# Nanobody edits against a bacterial DUF4242 domain-containing protein

Target sequence: MPKYIIERDIPGAGKLTPTELQGIAQKSCCILHEMGPSIQWLHSYVTGDKVYCIYIADSEQAIRDHAEKGGFPANRIEQITSIIDPTTGD

Starting nanobody, numbered sequentially along the chain: QVQLVESGGGLVQPGGSLRLSCAASGFSVSNYPMTWVRQAPGKGPEWIATIYKIYFYTYADSTKGRFTISRDNAKNTLYLQMTSLKPEDTALYYCARLSFEKRGYLEPDYRGPGTQVTVSS

Here is the predicted structure of the unmutated complex.
């Protein structure tokens, strides 16, 4: 299945507490469980006013359907074609 | 028909408190992200707080710690509890519903006419 990065505009995201982030993650997992194996959340990076999510999904539409169910924006969705790190140079 | 009507504004002394209400009709407040915005005379709109469908919320730095957004699904009403009010909080306060409009953007699609808050000695 393809891997995607999703940029979400969430003003004030960087001020969310660990408890608030835990609640968000629990609800997202519930929605993903209902959608089945066609979509999988890997992790997210939370910044000042944005959240960048890394997903594996059958399609971009599965990611948009998840966003609508959860009431989260999906401002930009891009397929990840490759990942590199320092070991790629080895 | 979607309508949002704010109430609870008025004149209050510095350090005081107010609770603003935003009564919704034509939709359930539990099904949409909702936001509060204020606009002072001669200034652009300023985002205050957003409550998301999955009941978490974020705040602008200027109001975090003093203002609390909440909703009552049974009354179909959004609230803004304001405390420690300052003259700088004087503005027209309005609520808005957010929806998916442009390829996953959350944008206001309906707003109320607003309620005036004036903080003055």
């Amino acid at each position: 299945m393809p891997k995607y990065i999703i940029e979400r505009d969430i003003p004030g995201a960087g001020k969310l507490t660990p408890t608030e982030l835990q609640g968000i993650a629990q609800k997202s997992c519930c929605i993903l469980h209902e959608m089945g194996p066609s979509i999988q959340w890997l992790h997210s990076y939370v910044t000042g006013d944005k959240v960048y999510c890394i997903y594996i999904a059958d399609s971009e539409q599965a990611i948009r359907d998840h966003a609508e169910k959860g009431g989260f924006p999906a401002n930009r969705i891009e397929q990840i074609t490759s990942i590199i790190d320092p070991t790629t140079g080895d | 028909q979607v309508q949002l009507v704010e109430s609870g504004g008025g004149l209050v002394q510095p350090g005081g408190s107010l609770r603003l209400s935003c009564a919704a009709s034509g939709f359930s407040v539990s099904n949409y992200p909702m936001t509060w915005v204020r606009q002072a005379p001669g200034k652009g709109p300023e985002w205050i707080a957003t409550i998301y469908k999955i009941y978490f919320y974020t705040y602008a730095d200027s109001t975090k710690g003093r203002f609390t957004i909440s909703r009552d699904n049974a009354k179909n009403t959004l609230y803004l509890q304001m405390t420690s009010l300052k003259p700088e909080d004087t503005a027209l306060y309005y609520c808005a519903r957010l929806s998916f409009e442009k390829r996953g953007y959350l944008e206001p699609d309906y707003r109320g006419p607003g309620t005036q808050v004036t903080v003055s000695s």

All structures and binding changes here were predicted by computation, not measured.

## I54V

The first candidate, I54V in the nanobody's CDR2, lowered predicted affinity. Isoleucine had rested against the target's Ile24, Lys27, Gly70 and Phe72, whereas valine kept only Lys27 and Phe72. One carbon shorter, it probably filled this largely nonpolar patch less well. The starting design remained the parent sequence, the best so far and the basis for the next edit.

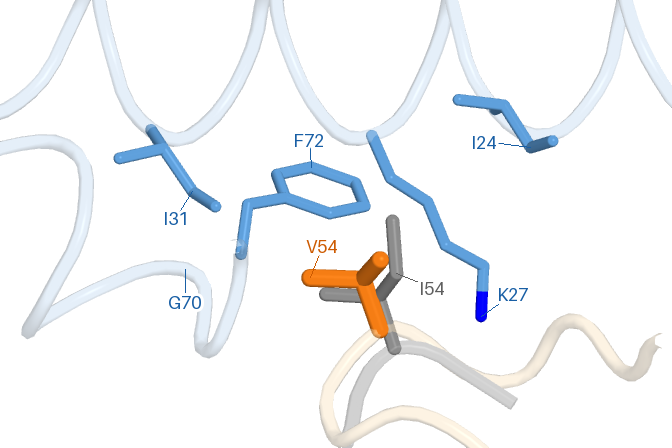
I54V, with the old side chain in gray, the new one in orange, and target residues including Ile24, Lys27 and Phe72 in blue. Only one of the repeated predictions is pictured each time, with dashes for its possible hydrogen bonds; the discussion ignores those that don't recur across predictions.

## P33T

P33T, in CDR1, came out ahead in the prediction and joined the parent sequence. Proline had only grazed the target's Gly71, but threonine hydrogen-bonded to its backbone. Nearby packing shifted too: the binder's Tyr55 and Leu106 gained contacts, while its Phe100 and Tyr105 lost some. The likeliest benefit was threonine's hydroxyl, a hydrogen-bonding group that proline's side chain lacks.

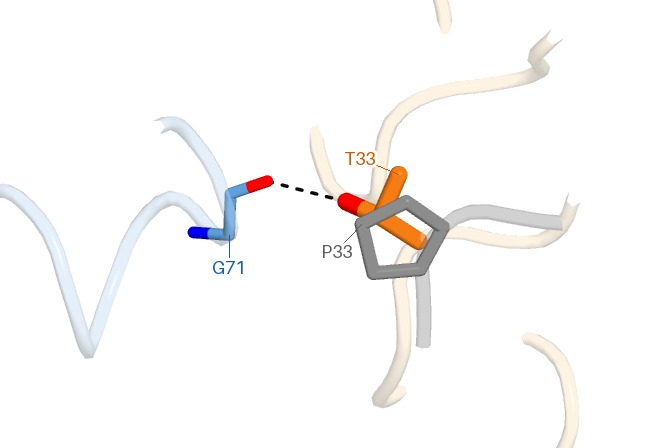
P33T beside the target's Gly71.

## L106F

The CDR3 edit L106F was expected to give a weaker binder and was dropped. Both side chains lay against the target's Gly71, Phe72 and Pro73, and the binder's Tyr105 even regained contact with target Asn75. The contacts did not explain the loss, though a rigid ring may have fitted less comfortably.

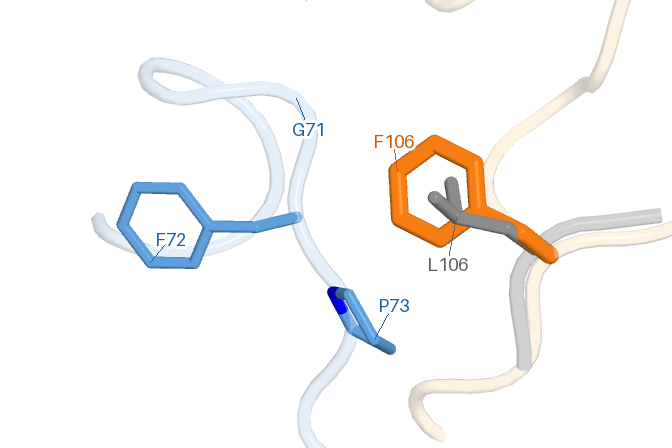
L106F with target residues Gly71, Phe72 and Pro73.

## T58F

With T58F in CDR2, predicted affinity fell sharply. Threonine had hydrogen-bonded to the backbone of the target's Pro11 and nestled against Gly12 in the same loop. The candidate could not be placed reliably, so its contacts were unknown. Phenylalanine lacks the hydroxyl, however, and may have been too bulky to sit so near the target's backbone.

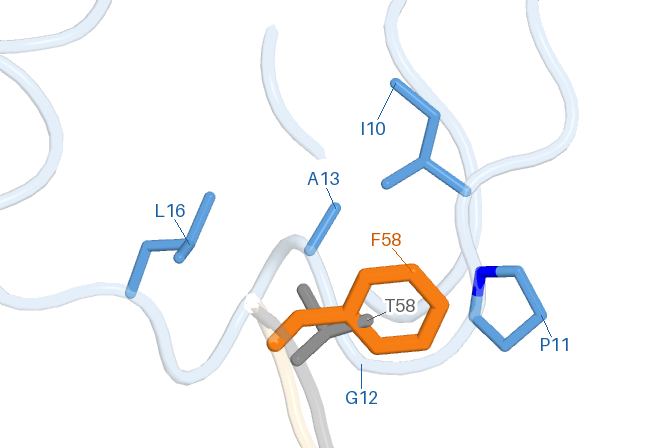
T58F near the target's Pro11, Gly12 and Leu16.

## I54V on the P33T background

I54V, now made in the parent sequence containing Thr33, again came out behind in the prediction. Valine still touched the target's Gly70 and Phe72, but lost isoleucine's packing and backbone hydrogen bond with target Lys27. A hydrogen bond gained between the binder's Lys64 and the backbone of target Lys15 apparently did not compensate.

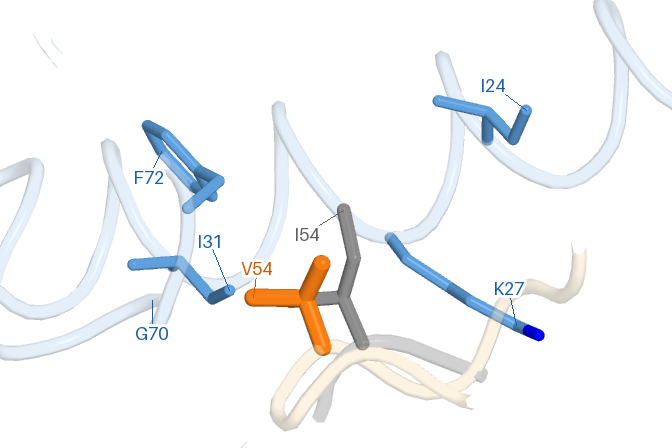
I54V among target residues Lys27, Gly70 and Phe72.

## F100M and R103T

Pairing F100M with R103T in CDR3 left predicted affinity about the same, and neither was kept. Like phenylalanine, methionine touched the target's Ala67, but it traded Glu68 for Phe72 and Pro73. Binder position 103 only skimmed the target with either side chain. Extra packing by the binder's Tyr52 and Tyr105 brought no evident net benefit.

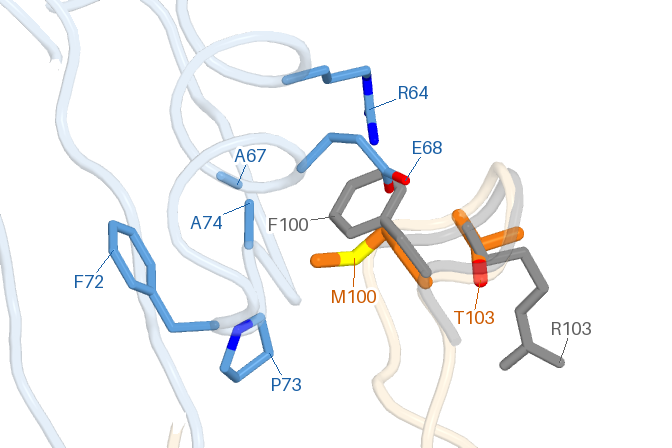
F100M and R103T with target residues including Arg64, Ala67 and Pro73.

## I54T and R103Q

The candidate carrying I54T and R103Q suffered a large predicted loss. The binder's Thr54 still met the target's Lys27, Gly70 and Phe72, but the backbone hydrogen bond to Lys27 was gone. Glutamine at 103, like arginine, hardly reached the target. A small polar residue in a nonpolar patch seemed the likelier cause, although neither edit was tested alone.

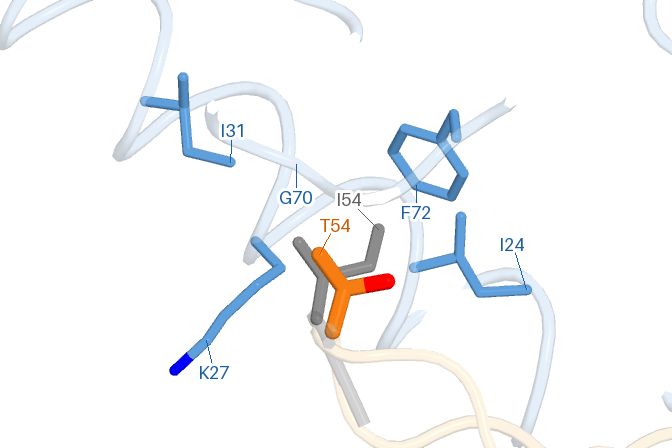
I54T beside the target's Ile24, Lys27, Gly70 and Phe72.

## T58Y

T58Y was expected to be a much weaker binder than the parent sequence. As with phenylalanine, no trustworthy binding arrangement emerged. Tyrosine does have a hydroxyl, but at the far end of a large ring it probably could not reproduce threonine's hydrogen bond to target Pro11 or its close fit against Gly12.

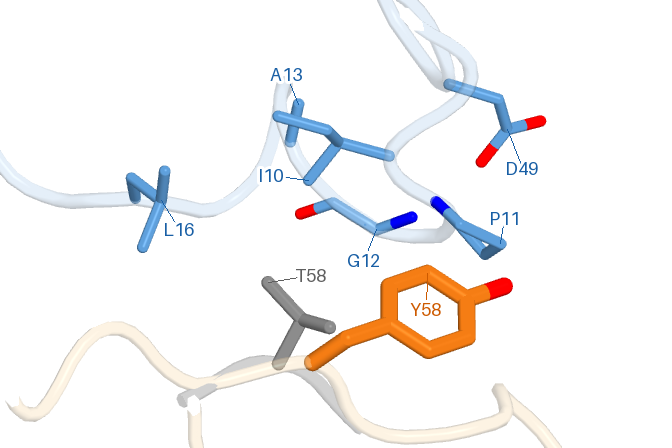
T58Y laid onto the earlier design's pose, near target residues Pro11, Gly12 and Asp49.

## F100L

Predicted affinity increased with F100L, which was carried forward. Leucine preserved phenylalanine's contacts with Ala67 and Glu68 on a target helix and added Pro73 in the following loop. The binder's Tyr105 also settled against target Asn75. Methionine, in its paired candidate, had reached Pro73 but given up Glu68, so leucine's compact, branched shape may have bridged helix and loop better.

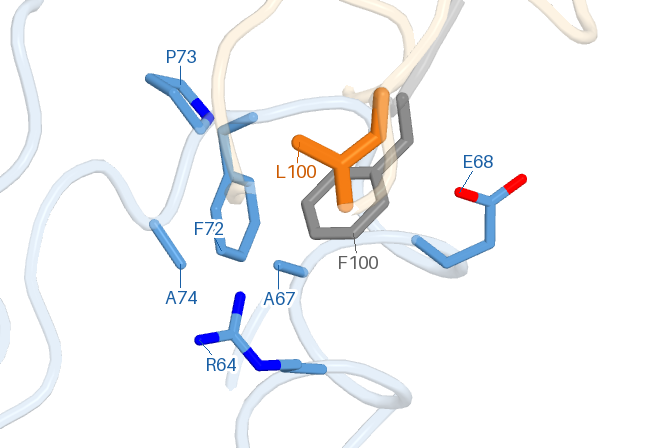
F100L with the target's Ala67, Glu68 and Pro73.

## I54N and Y55E

Together, the CDR2 edits I54N and Y55E fell far behind in the prediction. Asparagine only brushed the target's Lys27, Gly70 and Phe72, where isoleucine had packed, and lost the backbone hydrogen bond to Lys27. Binder position 55 kept its own backbone bond to that lysine, but a salt bridge between binder Asp61 and target Lys15 disappeared. Lost hydrophobic packing at 54 was a plausible cause, though the two edits could not be separated.

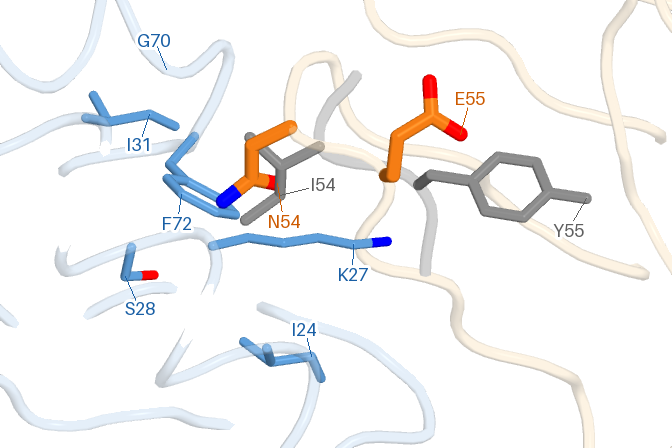
I54N and Y55E near target residues Lys27, Ile31, Gly70 and Phe72.

## Y52N

Y52N, also in CDR2, brought a steep decrease in predicted affinity. Tyrosine had leaned on the target's Ile10, while the asparagine candidate's placement was too uncertain to read contacts from. A small amide was presumably a poor substitute for a broad ring beside that hydrophobic side chain.

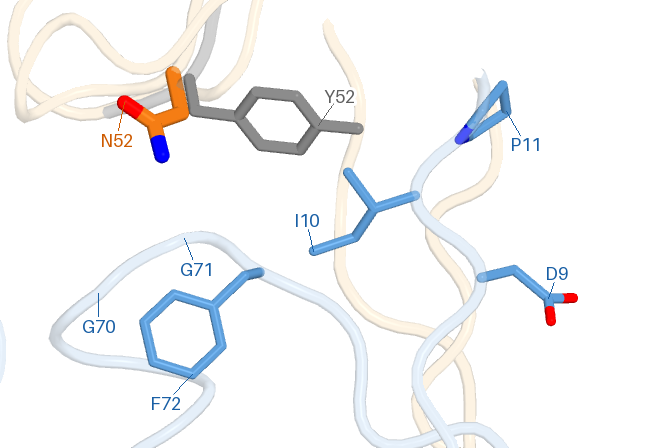
Y52N overlaid on the earlier design's pose, with the target's Ile10, Pro11 and Phe72.

## Y55G and Y57F

Combining Y55G and Y57F in CDR2 produced a predicted gain, and both entered the parent sequence. The contacts offered no clear reason. The binder's Gly55 lost a backbone hydrogen bond to target Lys27, and its Phe57 remained at the fringe, near target Leu16. Glycine may have eased the loop's turn, or shedding a hydroxyl may have suited position 57, but neither edit could be credited alone.

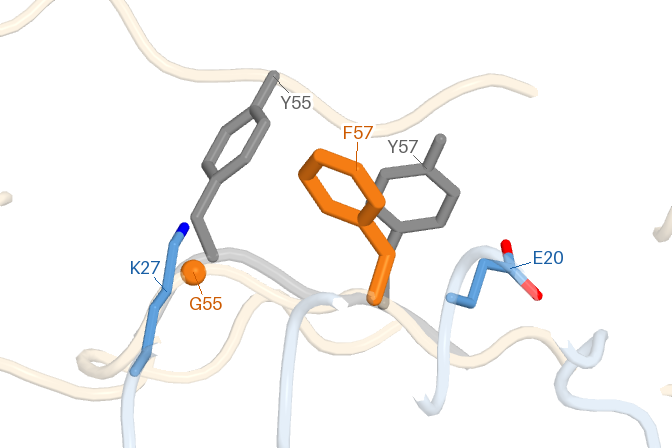
Y55G and Y57F with target residues Glu20 and Lys27.

## Y105S

Y105S in CDR3 finished roughly level in the prediction and was not adopted. Serine gave up tyrosine's packing against the target's Asn75. Meanwhile, the backbone of binder Lys102 gained a hydrogen bond to target Arg64, and binder Leu106 picked up target Gly71 and Phe72. Those adjustments may have offset the loss, or the ring may have contributed little.

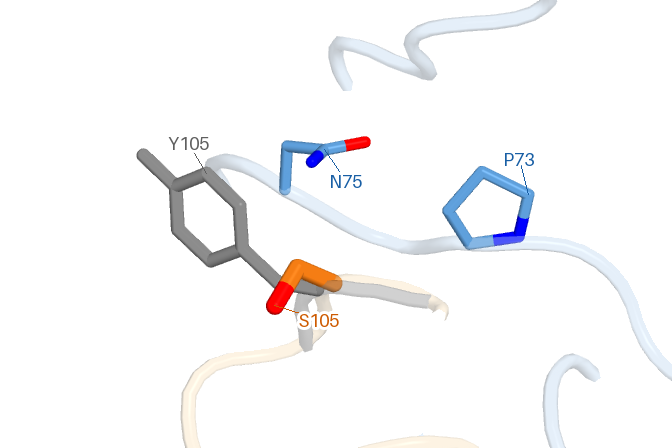
Y105S beside the target's Pro73 and Asn75.

## I54M and Y105W

Predicted affinity was essentially unchanged by I54M with Y105W, so the parent sequence stood. Methionine retained isoleucine's packing and backbone hydrogen bonds and also reached the target's Ile24 and Ser28. Tryptophan made only glancing contact with target Asp9 and Asn75, while the binder's Arg103 and Leu106 gained contacts. The result suggested that position 54 could accept another sizeable hydrophobic residue, although opposing effects may have cancelled.

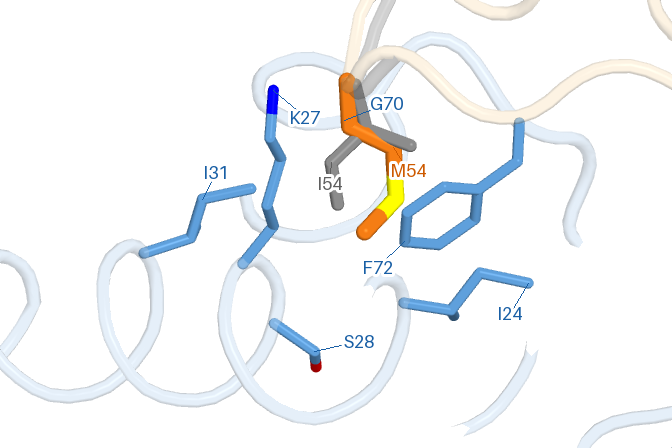
I54M among target residues Ile24, Lys27, Ser28 and Phe72.

## G104Y

The CDR3 candidate G104Y showed a predicted loss. Glycine had formed a backbone-to-backbone hydrogen bond with the target's Ala74, and with tyrosine the partner became neighboring Asn75. Making room for a side chain probably pushed the loop into a less favorable alignment.

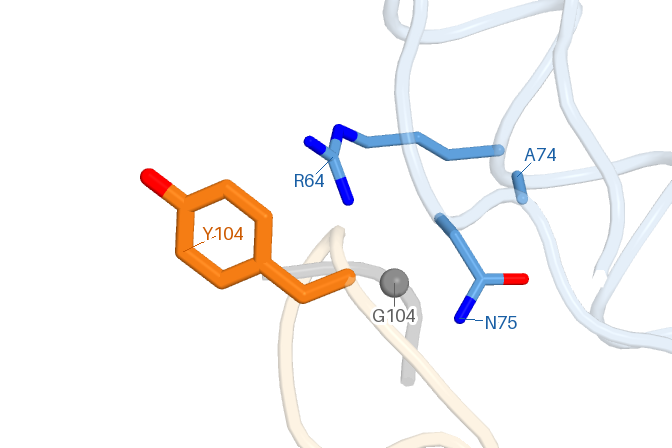
G104Y with the target's Arg64, Ala74 and Asn75.

## G104L

G104L was also expected to weaken binding and was set aside. The backbone hydrogen bond again moved from target Ala74 to Asn75. Two different side chains causing the same shift suggested that glycine's small size or backbone freedom mattered here.

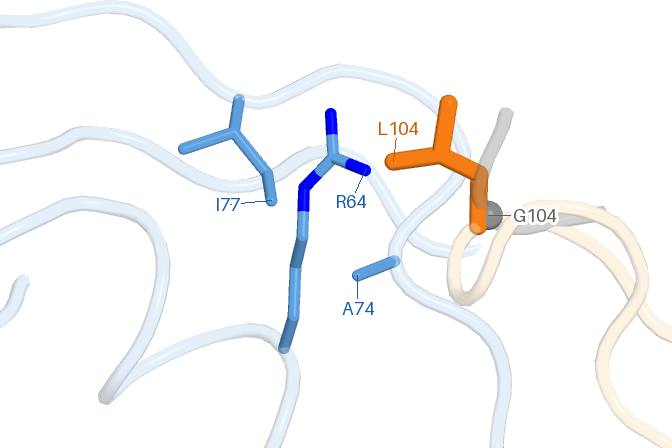
G104L near target residues Arg64, Ala74 and Ile77.

## P33T, Y55G, Y57F and F100L together

The best design overall carried these four edits. It came out far ahead of the starting nanobody in predicted affinity, and its interface was modelled with confidence.

Final sequence: QVQLVESGGGLVQPGGSLRLSCAASGFSVSNYTMTWVRQAPGKGPEWIATIYKIGFFTYADSTKGRFTISRDNAKNTLYLQMTSLKPEDTALYYCARLSLEKRGYLEPDYRGPGTQVTVSS

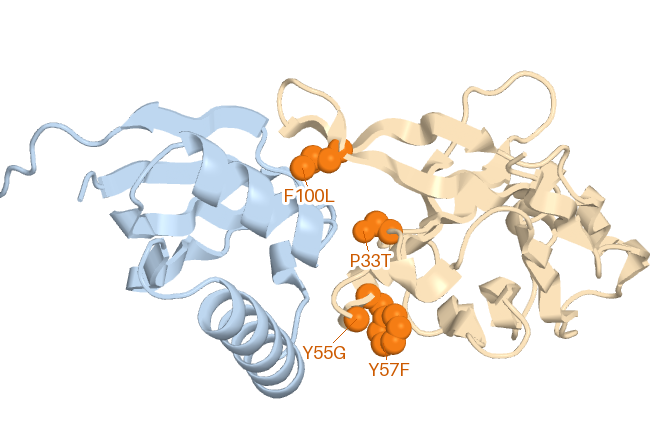
The final complex, with the target in pale blue, the binder in pale orange, and side chains that differ from the start as orange spheres.

## What this target wants from a binder

The predictions favored a CDR2 that covered the target's Ile10, Leu16, Ile24 and Phe72 with the nonpolar surfaces of binder Tyr52, Ile54 and Phe56. Position 52 did far better with tyrosine than asparagine. Position 54 preferred a substantial hydrophobic side chain: isoleucine, or possibly methionine.

They also favored small residues hydrogen-bonding to the target's backbone: binder Thr33 to target Gly71, Thr58 to target Pro11, and Gly104 to target Ala74. In CDR3, leucine outperformed phenylalanine at both 100 and 106, beside target Pro73, while binder position 105 appeared more forgiving. The binder's Trp47 and Lys53 also made contacts but, like its Phe56, were never varied.

The choices to avoid, by these predictions, were aromatic rings at binder position 58, asparagine at 52, bulky side chains at 104, and shorter or probably polar ones at 54. Added contacts alone did not ensure a predicted gain, and the size and shape of each side chain seemed to matter more.